Target, Replication protein from Pseudomonadota: MRDYAKVSPRFWLGETGRELRKAGAEAQVVAFYLMTSPHANMLGLYYLPVLYLAHETGLGLEGASKGLKRAVEAGFCSYDHDAEMVWVHEMAAWQVGETLKPGDNRCAGVRNEYASLPENAFLSAFYDRYKTDFHLDVEAE

Starting nanobody (VHH), numbered sequentially along the chain: QVQLQESGGGLVQPGGSLRLSCAASGTTVSLNPMGWYRQAPGKERELVASIEATGLIFYAESVEGRFTISRDNVKNTLYLQMNSLKPEDTAMYYCRDKVRRSWGQGTQVTVSS

The two are predicted to dock like this:
């Protein structure tokens, strides 16, 4: 578990922040929870039942479900109801970096975290988004 | 590099139909959350319809029942079928890859008698 999470002040000034503002207060609370969740990892693709979200935000099930739906519609995240997995699309870029050199020792950490993920609808999309930036295609010799 | 090319817009009478297409490259339409947005003159861009990687579909309330989003995984193309068009649907329509936050150049839809 991370000791803390950093959220850039620029979050409020960008396209995502504007879209979440239009999506409403529950969506903004959900988005900030997802970035700072004790259940999160460096990739931003992690197991999170809606009931955890509801309890830990204090929104209750109805408020959390509404906020999550609105955050998904705004393009902040995706949610796999069958696997109960959330993917915060940009979180890996925020936590790790936008790109890494092939020899960066963080590449192995990212690959190990990715390989440990449970089955979910977003594995291929995450790989497609970050393969080049994090060199996810290193094969065993 | 993601490239999104919209087509299929045009001038149509109220009650008419159009089908918009978005040919994509540099992204896989079947893997990523994709959406159609529109922007009328002097207004903010708004979501019209989206389809998530899971297959879950969202529609704006103003178009639900009239518009249908779909995709062709072989052609890597996103579609928007627009039926029962109204003057209020007049706008520039944009395709979006929601993960990469990439936009196409848009296709104009004009509904007037």
């Amino acid at each position: 578990m991370r000791d803390y999470a950093k959220v850039s002040p620029r979050f409020w000034l960008g396209e995502t922040g504007r879209e979440l503002r239009k999506a409403g207060a529950e969506a903004q609370v959900v988005a900030f929870y997802l970035m700072t969740s004790p259940h999160a990892n460096m990739l931003g693709l992690y197991y999170l039942p809606v009931l955890y979200l509801a309890h830990e935000t204090g929104l209750g099930l109805e408020g959390a479900s509404k906020g999550l739906k609105r955050a998904v519609e705004a393009g902040f995240c995706s949610y796999d109801h069958d696997a109960e997995m959330v993917w915060v699309h940009e979180m890996a870029a925020w936590q790790v970096g936008e790109t890494l050199k092939p020899g960066d020792n963080r590449c192995a950490g990212v690959r190990n975290e990715y390989a440990s993920l449970p089955e979910n609808a977003f594995l291929s999309a995450f790989y497609d988004r970050y393969k080049t930036d994090f060199h996810l295609d290193v094969e065993a010799e | 590099q993601v490239q999104l090319q919209e087509s299929g817009g045009g001038l149509v009478q109220p009650g008419g139909s159009l089908r918009l297409s978005c040919a994509a490259s540099g992204t896989t339409v079947s893997l990523n959350p994709m959406g159609w947005y529109r922007q009328a003159p002097g207004k903010e861009r708004e979501l019209v319809a989206s389809i998530e990687a899971t297959g879950l579909i969202f529609y704006a309330e103003s178009v639900e029942g009239r518009f249908t989003i779909s995709r062709d995984n072989v052609k890597n193309t996103l579609y928007l079928q627009m039926n029962s068009l109204k003057p209020e649907d007049t706008a520039m329509y944009y395709c979006r890859d929601k993960v990469r936050r990439s936009w196409g150049q848009g296709t104009q839809v004009t509904v007037s008698s």

None of these binders was made or assayed; all structures and effects on binding are computed predictions.

## Mutant 1

R96→Y + V99→P, both in the binder's CDR3, scored far below the starting design. R96 had formed salt bridges with target E15 and E19, whereas the uncharged tyrosine found no stable partner. P99 still lay against target W87 and R129 and added a backbone hydrogen bond to R129, but lost valine's contact with H89. Lost charge pairing and a stiffer loop were both plausible causes, which this mutant could not separate. Neither change was kept.

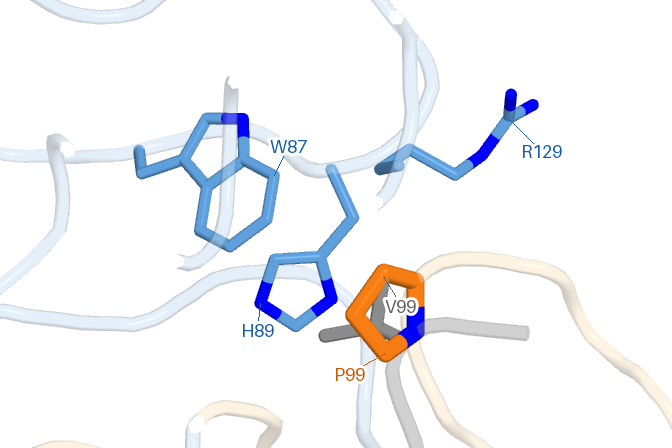
V99→P near target W87, H89 and R129, with the old side chain gray, the new one orange and target residues blue. In every panel, a dashed line is a polar contact in that particular model; only those that persist from model to model count as bonds in the text.

## Mutant 2

The CDR3 pair R100→T + R101→K was inferior to the starting design by the score. R100 had made a salt bridge and a backbone hydrogen bond with target D128 and rested against R129; the short, neutral threonine retained none of this. K101 exchanged arginine's contacts with target T16 for a hydrogen bond to the G75 backbone. Either replacement could have contributed, and both arginines stayed.

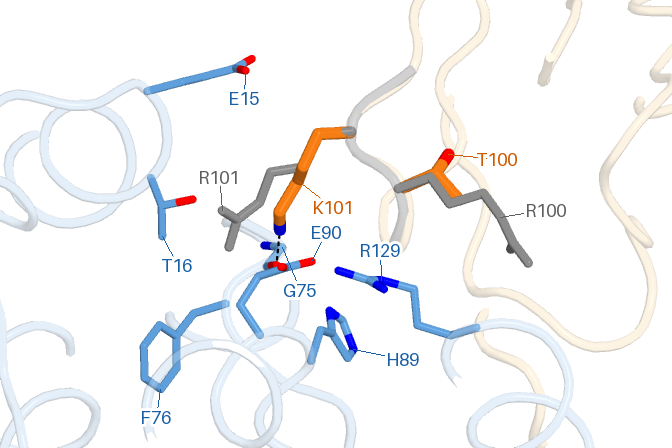
R100→T + R101→K, with target residues including T16, G75 and R129.

## Mutant 3

T54→S in CDR2 scored below the starting design. Threonine had packed against target D80 and F122, but serine only grazed A121, and the neighboring binder residue A53 also lost F122. Serine keeps the hydroxyl and lacks the methyl group, which suggested that the methyl helped seat this loop. T54 was retained.

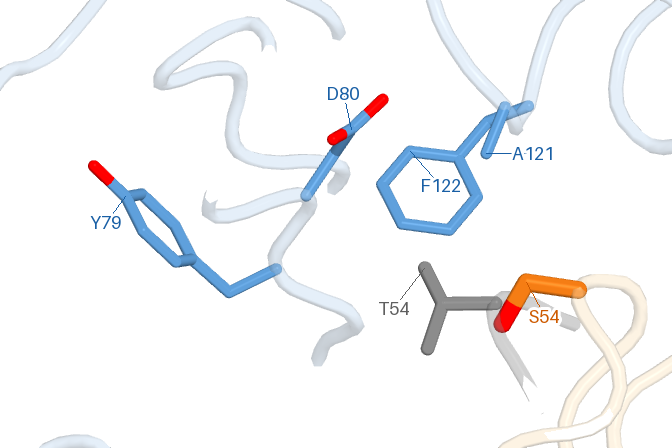
T54→S beside target Y79, D80, A121 and F122.

## Mutant 4

N32→D in CDR1 was predicted to be tolerated, scoring about level with the starting design. Asparagine had only brushed target A125 and D128, and aspartate placed a negative charge near the likewise negative D128. Elsewhere, binder L31 gained packing on D128, while the salt bridges from binder E44 to target K22 and from binder R96 to target E19 disappeared. These shifts did not readily explain the unchanged result. The change was not adopted.

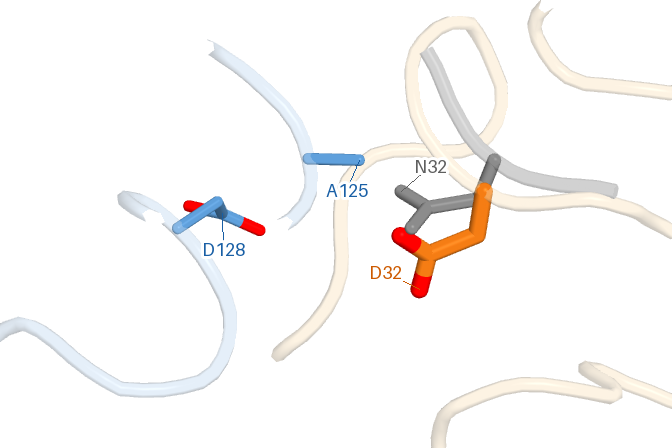
N32→D beside target A125 and D128.

## Mutant 5

E52→Y in CDR2 was predicted to be severely damaging relative to the starting design. Glutamate had rested against target V72. With tyrosine, no reliable binding arrangement emerged, so no new contacts could be assigned. The aromatic ring may have been too bulky, or the carboxylate may have been needed. E52 remained.

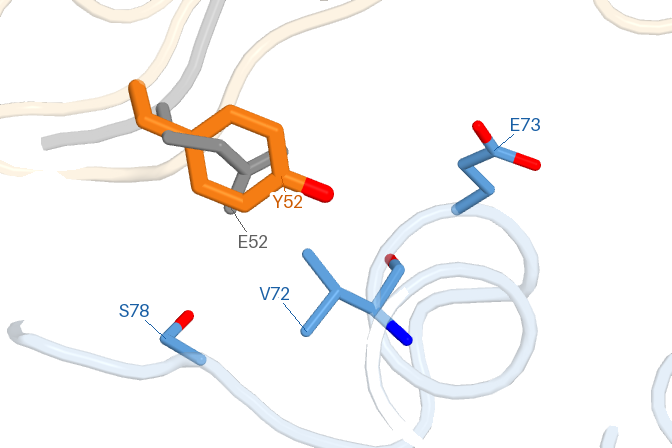
E52→Y overlaid on the earlier design's pose, with target V72, E73 and S78.

## Mutant 6

The CDR1 change L31→I scored above the starting design. Leucine had packed against target S124 alone, whereas isoleucine also reached A125 and D128 on the same helix, and binder N32 gained a hydrogen bond to D128. The two side chains are equal in size and similarly hydrophobic, so branching closer to the backbone probably gave a better fit to the helix surface. This mutant became the working design.

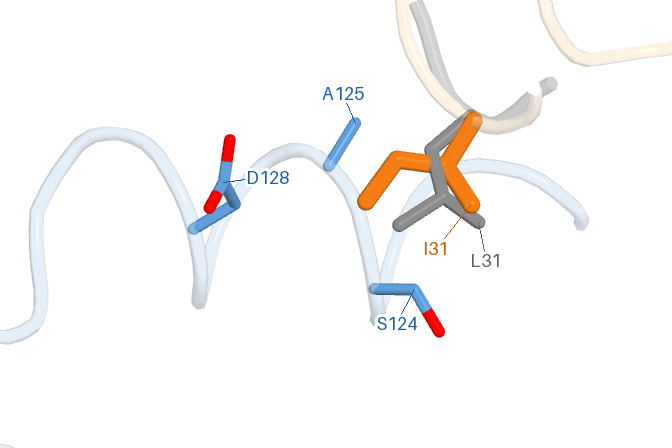
L31→I beside target S124, A125 and D128.

## Mutant 7

By the score, E52→R was far inferior to the working design. Glutamate's contact with target V72 gave way to a complex that could not be modelled with confidence. Arginine reverses the charge and tyrosine had only removed it, but both are larger than glutamate. Crowding or loss of the acidic group could therefore account for both results. The change was discarded.

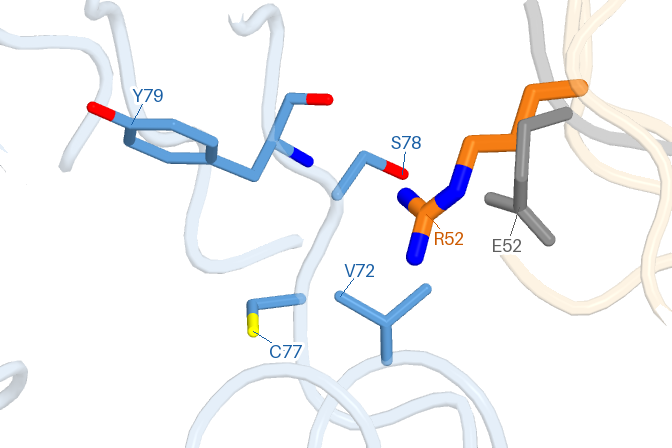
E52→R overlaid on the earlier design's pose, with target V72, C77, S78 and Y79.

## Mutant 8

N32→Y was predicted to be advantageous over the working design. Asparagine had offered a hydrogen bond to target D128. Tyrosine also bonded to D128, packed against it and A125, and hydrogen-bonded to the backbone of A125 and R129. A ring ending in a hydroxyl apparently suited this partly polar helix face. Binder R101 gained a salt bridge to target E15, although binder I31, R96 and W103 lost contacts with target D128, E19 and E15, respectively. Y32 joined I31 in the working design.

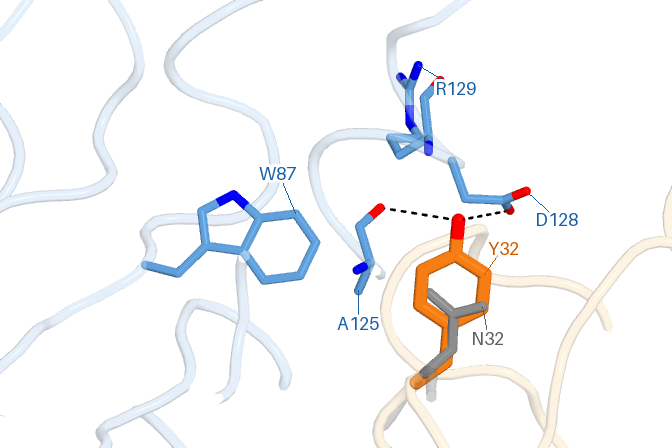
N32→Y among target W87, A125, D128 and R129.

## Mutant 9

I31→P scored far below the working design. Isoleucine had covered target S124 and A125, while proline held no persistent contact. Binder Y32 also lost its hydrogen bonds to the backbone of target A125 and R129, as did binder R100 to that of D128. Proline restricts the main chain and has no amide hydrogen, so it may have reshaped CDR1 and loosened the surrounding contacts. I31 was kept.

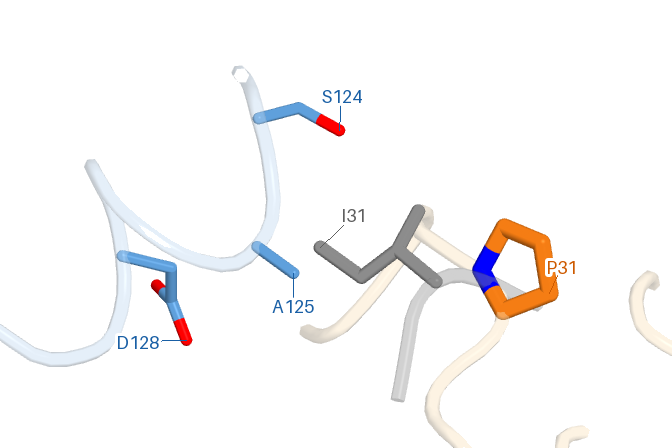
I31→P beside target S124, A125 and D128.

## Mutant 10

For T54→V, the predicted effect on the working design was strongly damaging. Threonine's packing against target D80 and F122 vanished with nothing in its place, and binder R101 lost its salt bridge to target E15. Valine has nearly the shape of threonine but no hydroxyl. Taken with the serine result, this suggested that the position needed both the branched shape and the polar group, although no hydrogen bond from T54 to the target had been identified. Threonine stayed.

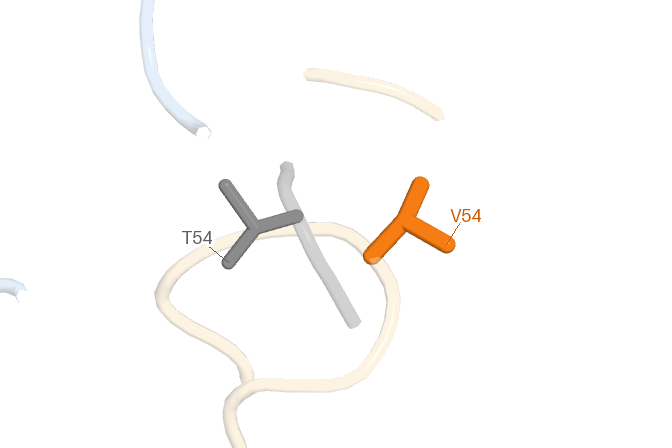
T54→V with the old binder overlaid on the new pose, where no target residue is near enough to be drawn.

## Mutant 11

V99→I in CDR3 was inferior to the working design by the score. Both residues packed against target W87, H89 and R129, so the added carbon brought no new partner. Meanwhile, binder K98 lost its hydrogen bond to the target V72 backbone, and binder R101 its salt bridge to target E15. Valine may already have filled the available space, leaving isoleucine to nudge the loop aside. The change was not carried forward.

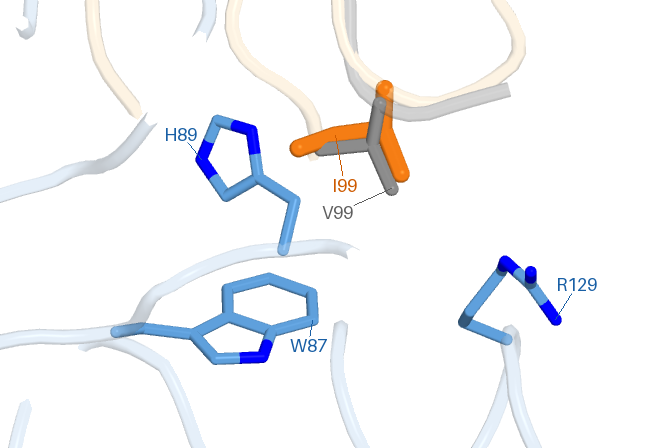
V99→I against target W87, H89 and R129.

## Mutant 12

A53→P + I57→K, both in CDR2, scored above the working design. Proline packed against target F122 as alanine had, and neither residue at binder position 57 engaged the target steadily. Binder R101 lost its salt bridge to target E15, so the contacts did not explain the gain. Proline might have steadied the loop, or lysine might have suited an exposed position, but neither was tested alone. Both changes entered the working design.

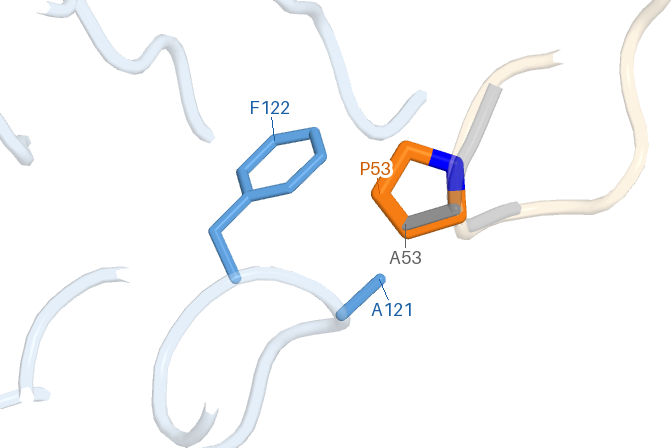
A53→P beside target A121 and F122.

## Mutant 13

Y32→P was predicted to be damaging compared with the working design. Tyrosine had packed and hydrogen-bonded along target A125, D128 and R129, whereas proline made only glancing contact with A125. Its side chain cannot form hydrogen bonds, and its ring may also have constrained CDR1 unfavorably. Y32 was retained.

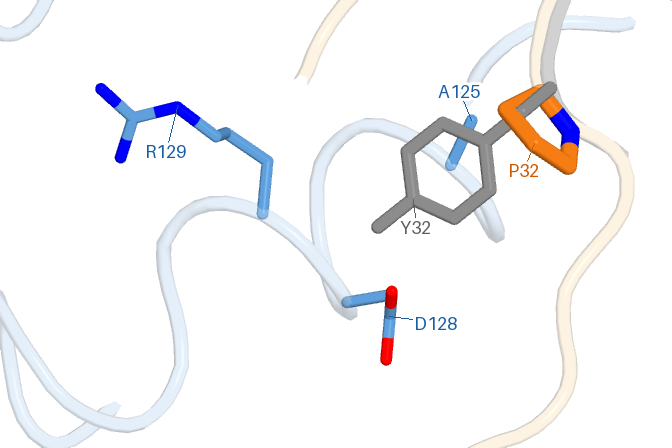
Y32→P beside target A125, D128 and R129.

## Mutant 14

The combination E52→Y + V99→S scored far below the working design. E52 had packed against target V72 and, in this background, hydrogen-bonded to S78, while V99 had lain against target W87, H89 and R129. The mutant yielded no dependable model of the complex. Because E52→Y alone had done the same in the starting design, it may have been sufficient here, and the effect of the small, polar serine remained unknown. Both changes were dropped.

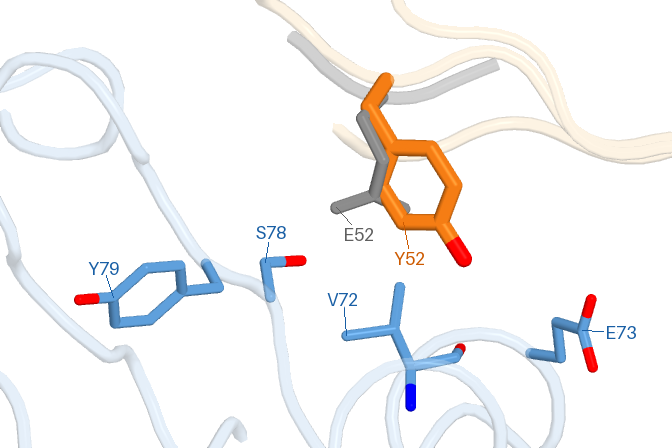
E52→Y overlaid on the earlier design's pose, with target V72, E73, S78 and Y79.

## Mutant 15

By the score, P53→W was greatly inferior to the working design. Proline had sat against target F122, but with tryptophan the binder could not be placed reliably. Alanine and proline had both been accommodated here, which suggested a space too small for an indole ring, however attractive an aromatic partner for F122 might seem. P53 stayed.

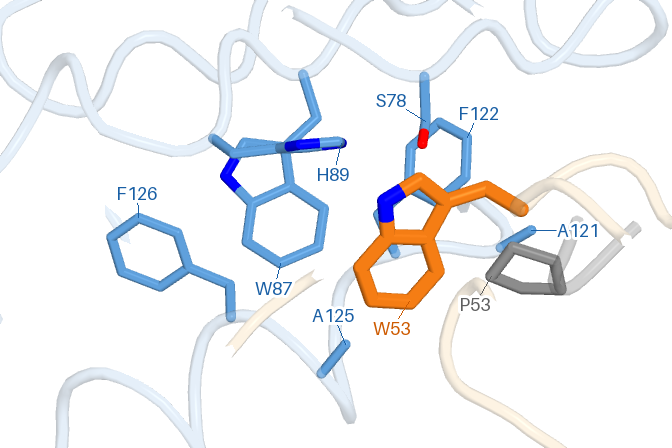
P53→W overlaid on the earlier design's pose, with target residues including W87, H89, F122 and F126.

## Mutant 16

The reversion Y32→N was predicted to be tolerated, with a score close to that of the working design. Tyrosine's hydrogen bonds and packing along target A125, D128 and R129 shrank to light contact with A125 and D128. The contacts did not explain why this cost so little, given the earlier gain from N32→Y. That benefit may have been modest, or may have mattered less once binder P53 and K57 were present. The working design kept Y32.

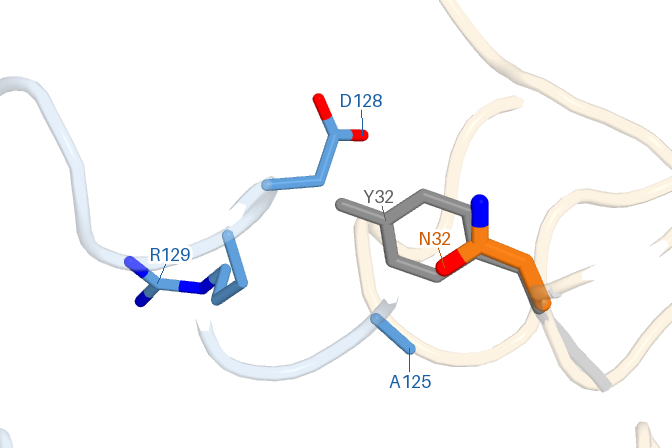
Y32→N beside target A125, D128 and R129.

## Mutant 17

L56→K in CDR2 scored about the same as the working design. Leucine had only skimmed target H81, and lysine made no lasting contact. The position probably lay at the rim of the interface, where a hydrophobic and a charged side chain served equally well. The change was not adopted.

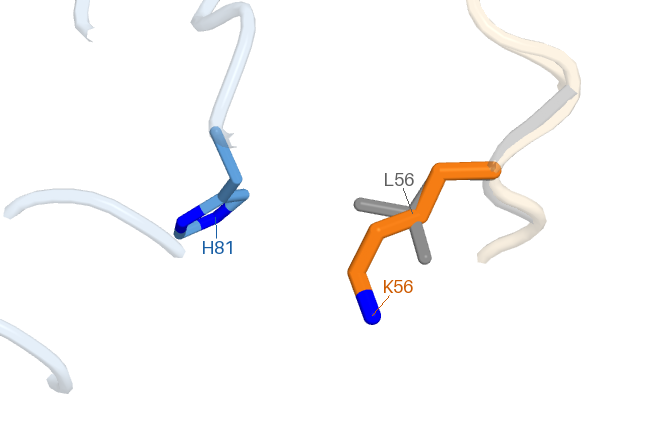
L56→K near target H81.

## Final design and target preferences

The best design overall was mutant 12, which carried L31→I + N32→Y + A53→P + I57→K. It scored far above the starting design, and its interface was predicted with confidence.

Final sequence: QVQLQESGGGLVQPGGSLRLSCAASGTTVSIYPMGWYRQAPGKERELVASIEPTGLKFYAESVEGRFTISRDNVKNTLYLQMNSLKPEDTAMYYCRDKVRRSWGQGTQVTVSS

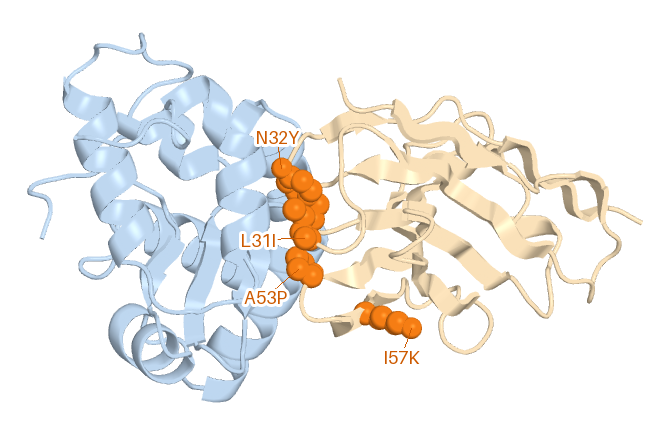
The whole final complex, with the target pale blue, the binder pale orange and side chains differing from the start as orange spheres.

Along the target helix bearing S124, A125, D128 and R129, the predictions favored isoleucine over leucine at binder position 31. Tyrosine at 32 added packing and hydrogen bonds, although asparagine did about as well in the final background. Proline was disfavored at both positions.

CDR2 appeared to need a close fit: glutamate at 52 against target V72 and S78, a compact residue at 53 against F122, and threonine at 54 against D80. The predictions argued against tyrosine or arginine at 52, tryptophan at 53, and serine or valine at 54. Positions 56 and 57 made little contact and accepted lysine, at 57 in combination with P53.

In CDR3, valine was preferred to isoleucine at 99, against target W87, H89 and R129. Binder R96 and R100 paired with target E15 and D128, and R101 hydrogen-bonded to T16. The predictions favored keeping these arginines, though they were replaced only in double mutants. Other contacts were never varied: binder F58 on target K69, V72 and E73, binder L47 on E73, binder K98 with the V72 and E73 backbone, and binder E44 with K22. Overall, the predictions favored closely fitted side chains at the packing sites and positive charges facing target E15 and D128, with added bulk avoided at binder positions 52, 53 and 99.